Q: The target is a DUF5615 domain-containing protein from Limnothrix, possibly just one domain of it: MLLTPPQPVSQPRLGFYLDDSLDPAVSAALRGYGVRATRPTEVKLQNQSDATQLLFAHRHQLVFVTAEVTLVKFAGSQKDHGGVVYSPLALPIGRIVRQLLLLYETFQPTELAGKIEILS

The starting design is a 94-residue minibinder: MEELYEEILKVIEEVLKENPEYREYLKDLLDFLKRAYRHALYKEEGRLEYFIKLLRRLLGVIRRGASREAGEEEKKIDEELDRRIEEVIKKYEQ

Modelled complex:
Amino acid sequence: MLLTPPQPVSQPRLGFYLDDSLDPAVSAALRGYGVRATRPTEVKLQNQSDATQLLFAHRHQLVFVTAEVTLVKFAGSQKDHGGVVYSPLALPIGRIVRQLLLLYETFQPTELAGKIEILS
Amino acid sequence: MEELYEEILKVIEEVLKENPEYREYLKDLLDFLKRAYRHALYKEEGRLEYFIKLLRRLLGVIRRGASREAGEEEKKIDEELDRRIEEVIKKYEQ
């Protein structure tokens, strides 16, 4: 399994905040692999601004995942965020999950902070 | 560092060409390789060392994936990737 638990000498592991533009199956799959994944409704942010949700993700050390170009542009103008992943709507759910798991397995949160990653 | 990147890219592309039924998996690895290289380019110092570090993390993922229950053919592909990528990395770790 991609999520088998070898015990590396620890660094904090990535977690993801997946906004409402993402199919709920993505967060469910990530949680099935033992990866921290949060949706807006689970933290009562579903009706809050992009800025509020981005700040929440940053404060909780979660990488923000979105299919909304406007959020990506907003985050690019600020730079003060914990990392943003843009996932085009056309990508199959399985591809999205695999690419997020690759990020989870290979990057530390500090390596993604302030960065915009584009899935393809 | 560019030479290391190009050699790893070639390995993955050759495996993809030989195994088109695993196209989606192998394309995910190619996309990750390109991402890792871009992140290494962000470094002001120690670019090669950092890129090798990211490649070693990718190998860890491939090795863990080799134990997936999907079948013997997927396991063989991951074992070939592991071997060939390890051989390339070792050239640059001197």
């Amino acid at each position: 399994m991609l999520l088998t638990p070898p015990q590396p000498v620890s660094q904090p592991r990535l977690g993801f905040y997946l906004d409402d533009s993402l199919d709920p199956a993505v967060s469910a799959a990530l949680r099935g692999y033992g990866v921290r994944a949060t949706r807006p409704t689970e933290v009562k942010l579903q009706n809050q601004s992009d800025a509020t949700q981005l700040l929440f993700a940053h404060r909780h050390q979660l990488v923000f995942v979105t299919a909304e170009v406007t959020l990506v542009k907003f985050a690019g103008s600020q730079k003060d965020h914990g990392g943003v992943v843009y996932s085009p709507l056309a990508l199959p759910i399985g591809r999205i999950v695999r690419q997020l798991l690759l990020l989870y397995e290979t990057f530390q949160p500090t390596e993604l902070a302030g960065k915009i990653e584009i899935l393809s | 560092m560019e030479e290391l990147y190009e050699e790893i890219l070639k390995v993955i592309e050759e495996v993809l060409k030989e195994n088109p039924e695993y196209r989606e998996y192998l394309k995910d690895l190619l996309d990750f390789l390109k991402r890792a290289y871009r992140h290494a380019l962000y470094k002001e110092e120690g670019r090669l060392e950092y890129f090798i570090k990211l490649l070693r993390r990718l190998l860890g993922v491939i090795r863990r994936g080799a134990s997936r229950e999907a079948g013997e053919e997927e396991k063989k592909i991951d074992e070939e990737l592991d071997r060939r990528i390890e051989e390339v990395i070792k050239k640059y770790e001197q």

Where do they meet?

A: All structures and outcomes here are computed, not measured. The target's site runs from helical Arg95 and Arg98, past hydrophobic Leu102 and loop residue Phe107, to a strand carrying Lys115 and Glu117. The binder covers it with helices 2 and 3.

Q: Each design builds on the best design so far. What's the likely effect of E24D?

A: Likely a gain in binding, so it stays. In helix 2, the binder's Glu24 forms a salt bridge with target Arg98, while the shorter Asp24 only grazes Arg95 and Arg98. These contacts don't explain the gain.

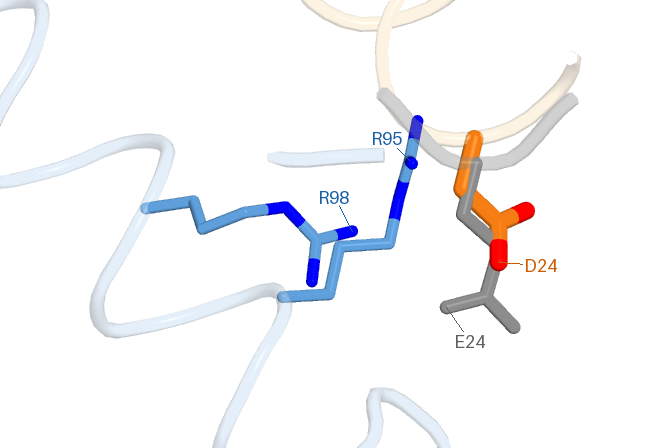
E24D near target Arg95 and Arg98, with the old side chain gray, the new one orange and target residues blue. Dashes in these pictures mark polar contacts in a single prediction; the description keeps to bonds found in a majority of the models.

Q: How does Y50H/R64H affect binding strength?

A: Predicted strength falls sharply. In helix 3, the binder's Tyr50 hydrogen-bonds to target Glu111, and its Arg64 pairs with target Glu105. The variant cannot be placed reliably. Shorter, mostly neutral histidines may serve these glutamates poorly, though neither mutation is tested alone.

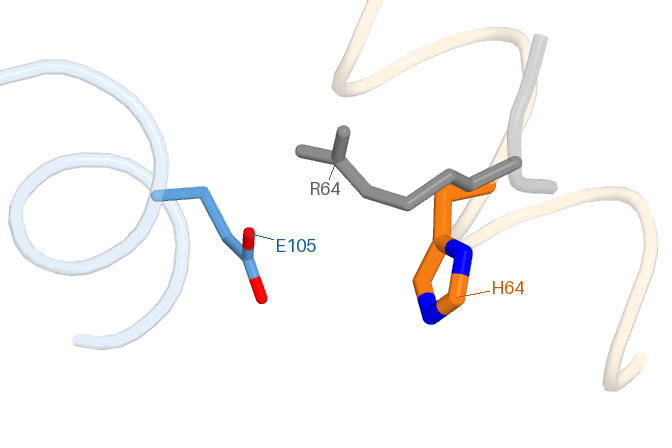
R64H near target Glu105, with the variant overlaid on the earlier pose.

Q: Does L26F leave affinity intact?

A: No, predicted affinity drops. Neither side chain at this helix 2 position keeps contact with the target. Elsewhere, binder Lys27 gains target Arg95 while binder Phe32 loses target Phe107, so the added bulk may disturb the helix's seating.

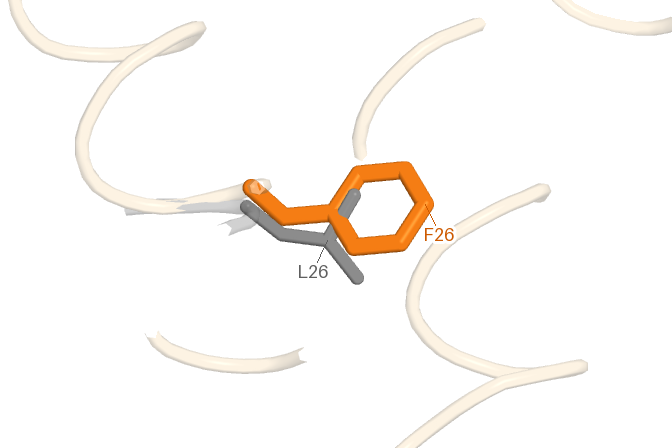
L26F, with no target residue near enough to draw.

Q: Your verdict on H39V: tighter, looser or the same?

A: Much looser, as modelled, with no dependable placement. The binder's His39, in helix 2, lies against target Phe107, Lys115 and Glu117 and hydrogen-bonds to Glu117. Valine cannot supply that bond, which may explain the loss.

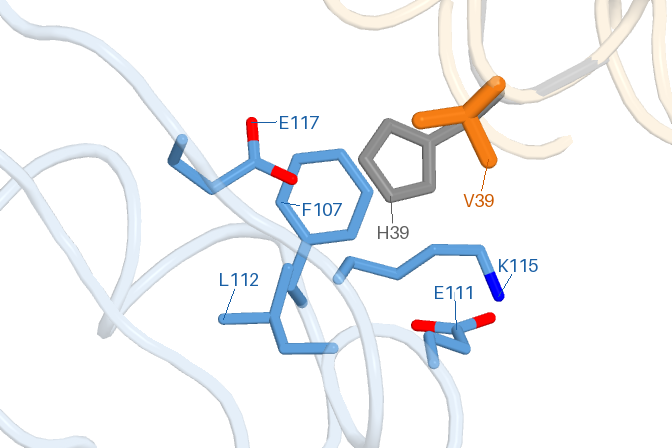
H39V overlaid on the earlier pose, near target Phe107, Lys115 and Glu117.

Q: What's the likely effect of E21K/D31V?

A: Likely a gain, and both carry forward. Binder position 21, in a loop, has no lasting target contact either way. In helix 2, Asp31 gives up a salt bridge to target Arg95 and a hydrogen bond to Ser120, and Val31 rests on target Gln99. Nonpolar packing may suit this spot, but neither mutation can be credited alone.

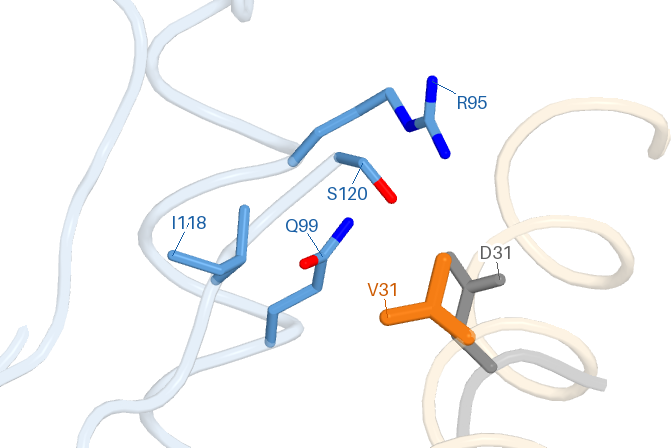
D31V near target Arg95, Gln99, Ile118 and Ser120.

Q: What is the impact of L54V on binding strength?

A: Predicted strength is about unchanged, so leucine stays. The binder's Leu54, in helix 3, sits against target Phe107, which valine hardly reaches. Binder Leu29 and Phe32 pick up target Leu102, perhaps compensating.

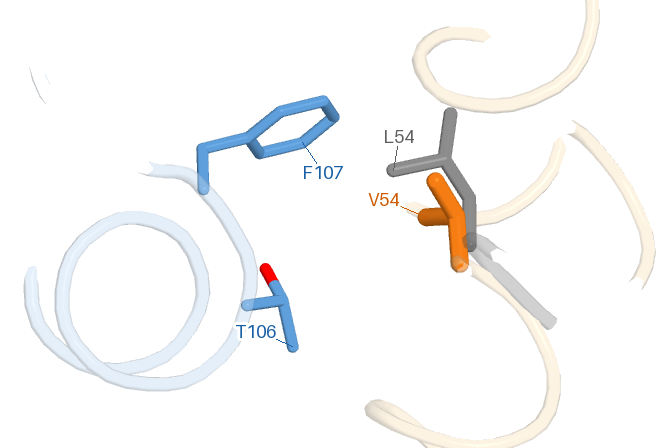
L54V near target Thr106 and Phe107.

Q: Does F32W leave affinity as it is?

A: No, predicted affinity increases, and the mutation is kept. In helix 2, the binder's Phe32 touches target Thr106 and Phe107. Trp32 holds both, reaches Leu102 and hydrogen-bonds to Thr106, while binder Leu29 also gains Leu102. A larger ring with an NH donor seems suited to this hydrophobic patch with a polar edge.

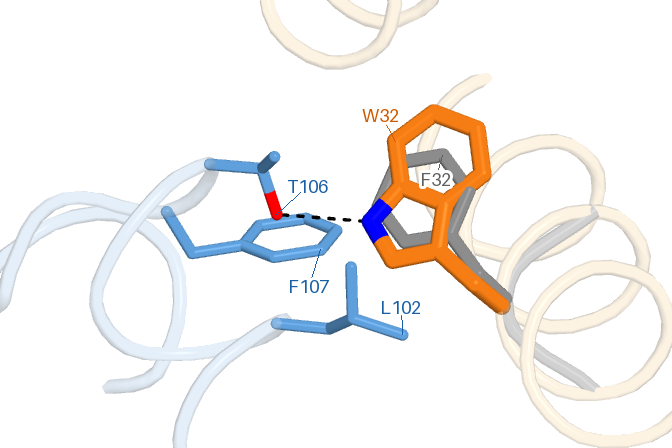
F32W near target Leu102, Thr106 and Phe107.

Q: Is K27D tighter, looser or the same?

A: About the same in the prediction, so it isn't adopted. The binder's Lys27, in helix 2, leans on target Arg95, which aspartate only brushes despite its opposite charge. Neighbouring contacts with Arg95 and Arg98 thin out, while binder Val61 gains target Leu102.

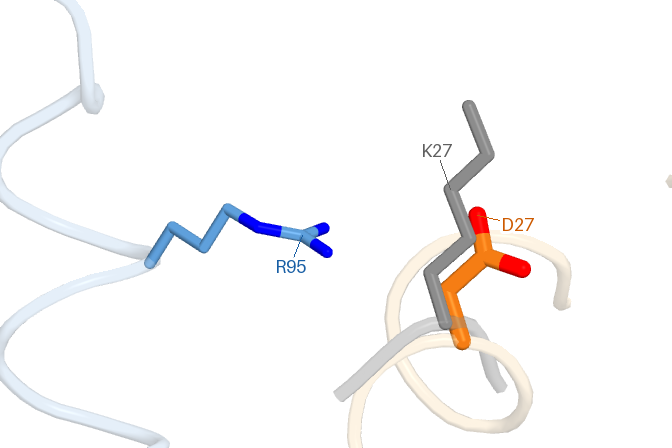
K27D near target Arg95.

Q: What's the likely effect of R57P/D78P?

A: Likely a large loss. The binder's Arg57, in helix 3, bonds to the backbone of target Thr106 and pairs with Glu111. Pro57 merely touches target Glu105 and Thr106, and the binder shifts. Position 78, in helix 4, has no regular target contact. Either proline could disrupt its helix, so the cause stays uncertain.

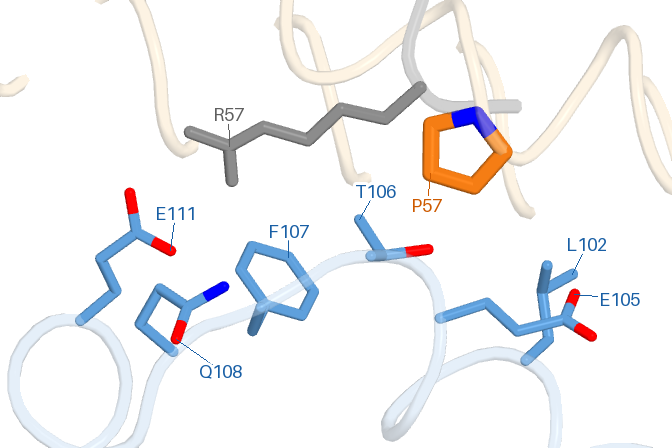
R57P near target Glu105, Thr106, Phe107 and Glu111.

Q: How does K27W affect binding strength?

A: It is expected to change little, and lysine remains. The binder's Trp27 keeps target Arg95 and adds packing and a backbone hydrogen bond at target Ser120. Meanwhile, Arg95's salt bridge passes from binder Asp28 to Asp24 and some nearby packing disappears, so the changes may cancel.

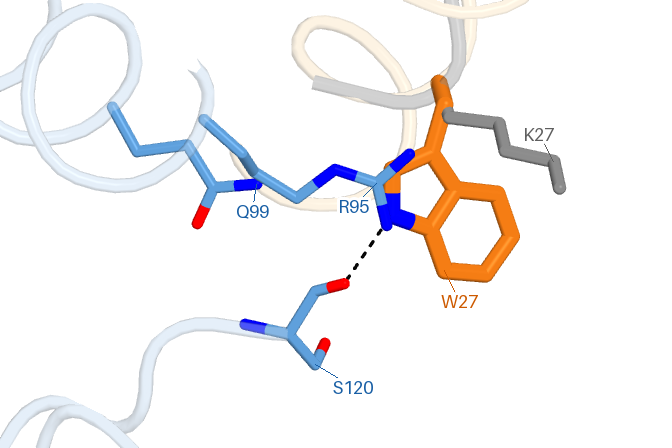
K27W near target Arg95, Gln99 and Ser120.

Q: Does R68Y leave affinity intact?

A: No, computed affinity drops steeply. The binder's Arg68, in helix 3, has no stable target partner. Tyrosine meets target Ile93, the pose moves, and binder His39 stops packing against target Glu117. The new contact may pull the binder out of position.

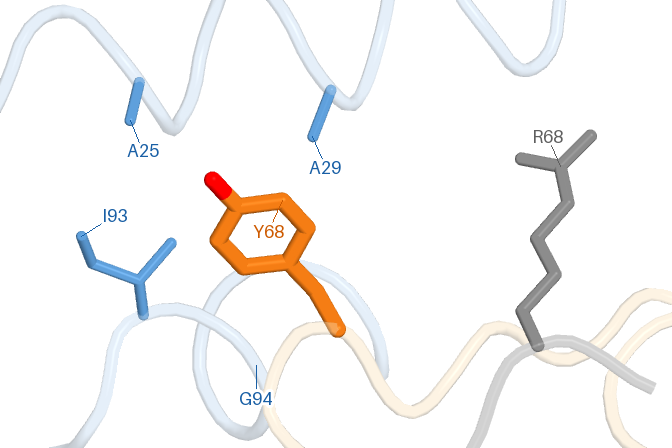
R68Y near target Ala25, Ala29, Ile93 and Gly94, with the old binder overlaid on the new pose.

Q: Your verdict on R38Y?

A: Predicted binding is about the same, so arginine stays. The binder's Arg38, in helix 2, pairs with target Glu117, whereas tyrosine finds no consistent partner. A new salt bridge from binder Arg68 to target Glu105 may offset that.

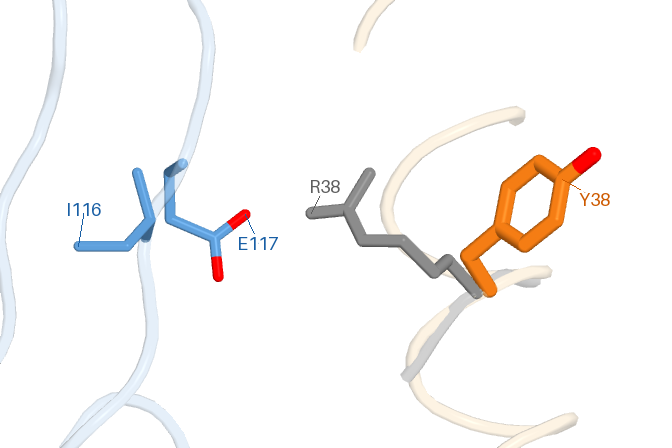
R38Y near target Ile116 and Glu117.

Q: What's the likely effect of D28E/H39N?

A: Likely a large loss. In helix 2, the binder's Asp28 bridges target Arg95 and Arg98 and hydrogen-bonds to Gln99. Glu28 keeps the bridges but not that bond. Binder Asn39 still bonds to target Glu117 and adds a bond to Lys115, but binder Asp24, Leu29 and Val31 lose packing. Fit may matter beyond polar pairing, though each mutation's share is unclear.

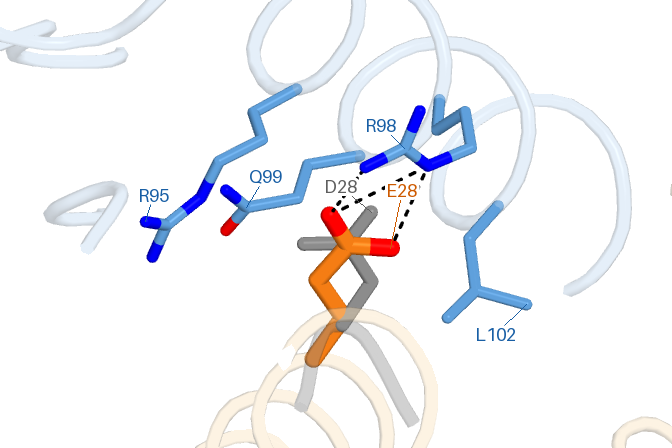
D28E near target Arg95, Arg98, Gln99 and Leu102.

Q: What is the impact of D28Y/E74Y?

A: Modelled binding strength decreases. The binder's Tyr28 lies against target Arg95, Arg98 and Gln99 without aspartate's salt bridges or hydrogen bond. Position 74, in helix 4, stays out of steady contact, making position 28 the likelier cause, though it isn't isolated.

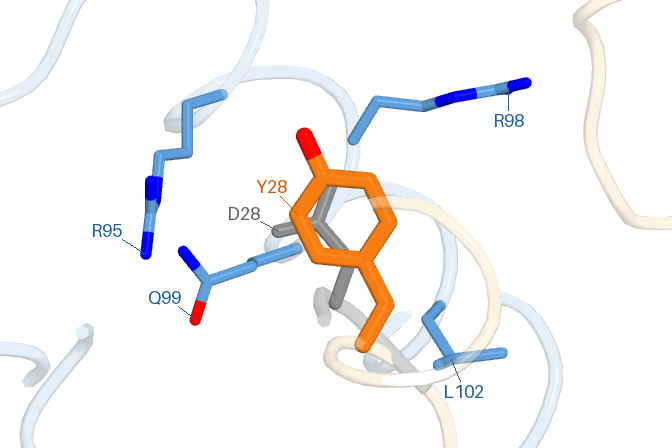
D28Y near target Arg95, Arg98, Gln99 and Leu102.

Q: Does D28E alone leave affinity intact?

A: No, predicted affinity drops. Here the binder's Glu28 retains only the salt bridge to target Arg98, and binder Asp24, Tyr25 and Leu29 lose packing. The charge is unchanged, so the extra length probably fits badly.

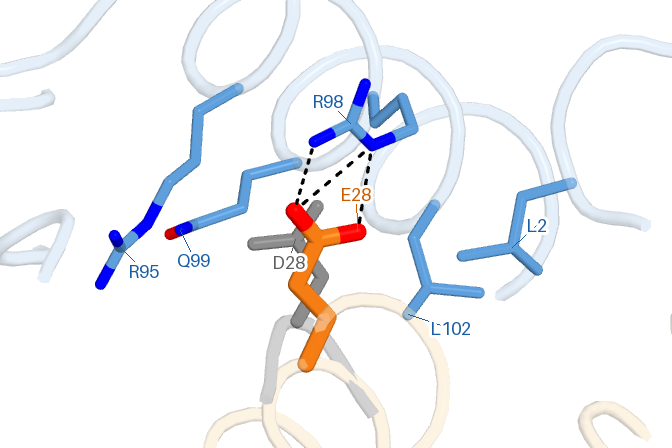
D28E near target Leu2, Arg95, Arg98, Gln99 and Leu102.

Q: Is D28S tighter, looser or the same?

A: Looser, by prediction. The binder's Ser28 only touches target Arg98, forfeiting both salt bridges and the Gln99 bond. Being short and polar apparently isn't enough without the charge.

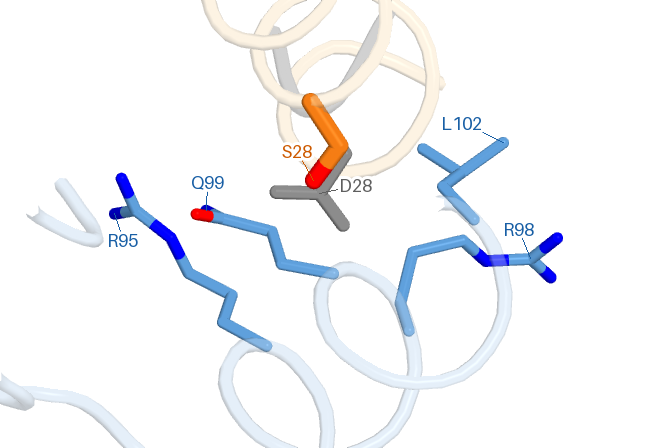
D28S near target Arg95, Arg98, Gln99 and Leu102.

Q: What's the likely effect of L54N?

A: Likely a loss. The binder's Asn54 gives up leucine's contact with target Phe107 and just skims Thr106. Since valine is tolerated with little contact, the trouble may be a polar amide in nonpolar surroundings.

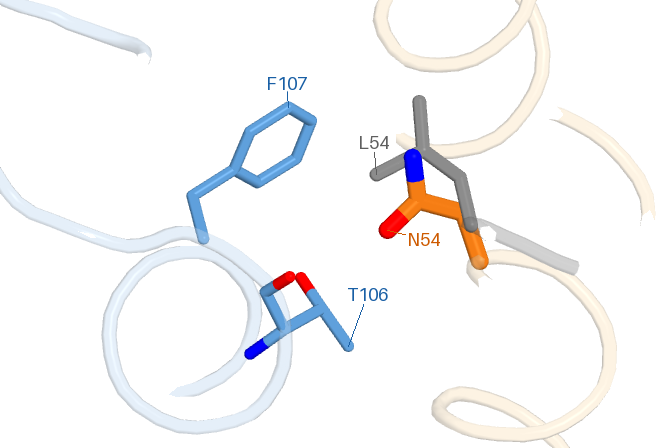
L54N near target Thr106 and Phe107.

Q: How does L54M affect binding strength?

A: Predicted strength is essentially unaffected, and leucine is retained. The binder's Met54 also rests on target Phe107, consistent with a position that accepts several hydrophobic shapes.

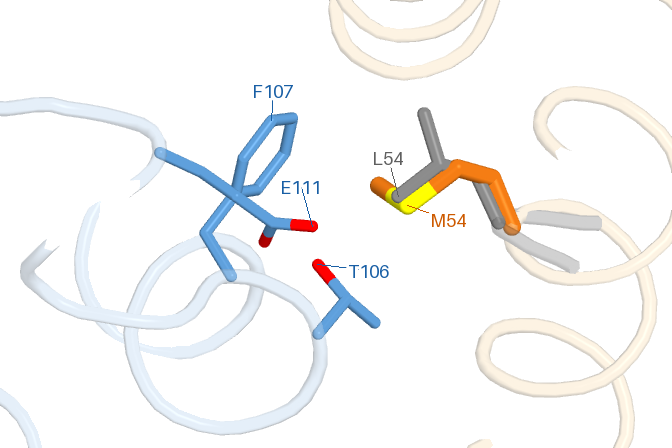
L54M near target Thr106, Phe107 and Glu111.

Q: Does H39V/V61Y leave affinity intact?

A: No, expected affinity falls greatly. The binder's Val39 keeps target Phe107 but loses Glu117. In helix 3, Tyr61 adds target Leu102 to valine's contact with Glu105. H39V alone does badly in an earlier design, so it could account for the loss, leaving V61Y's own effect unknown.

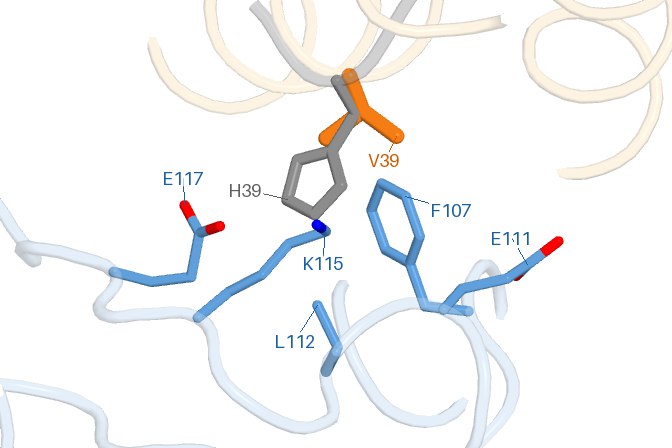
H39V near target Phe107, Lys115 and Glu117.

Q: Which design is best overall?

A: The one carrying E21K/E24D/D31V/F32W, predicted to bind far better than the start, with a confidently modelled interface: MEELYEEILKVIEEVLKENPKYRDYLKDLLVWLKRAYRHALYKEEGRLEYFIKLLRRLLGVIRRGASREAGEEEKKIDEELDRRIEEVIKKYEQ

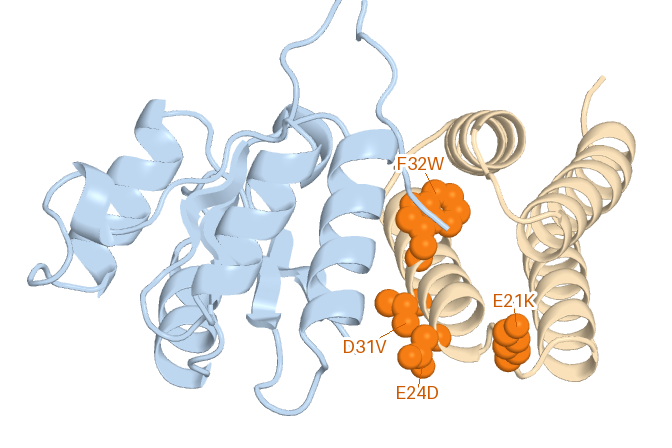
The final complex, with the target pale blue, the binder pale orange and side chains that differ from the start as orange spheres.

Q: What does this target want from a binder?

A: On binder helix 2, the predictions favor a short acid, Asp28, for target Arg95, Arg98 and Gln99; a large aromatic donor, Trp32, for target Leu102, Thr106 and Phe107; and His39 for both packing and hydrogen bonding at target Glu117. They also favor binder Asp24, and Val31 together with Lys21. Binder Arg35 pairs with target Glu117 but is never varied.

On helix 3, they favor a hydrophobic residue at 54 and keeping Tyr50, Arg57 and Arg64 opposite target Glu111 and Glu105, though those three are changed only in double mutants. Binder positions 27 and 38 tolerate the substitutions tried. The predictions argue against replacing Asp28 or His39, a polar residue at 54, aromatic bulk at 26 or 68, and prolines within the helices.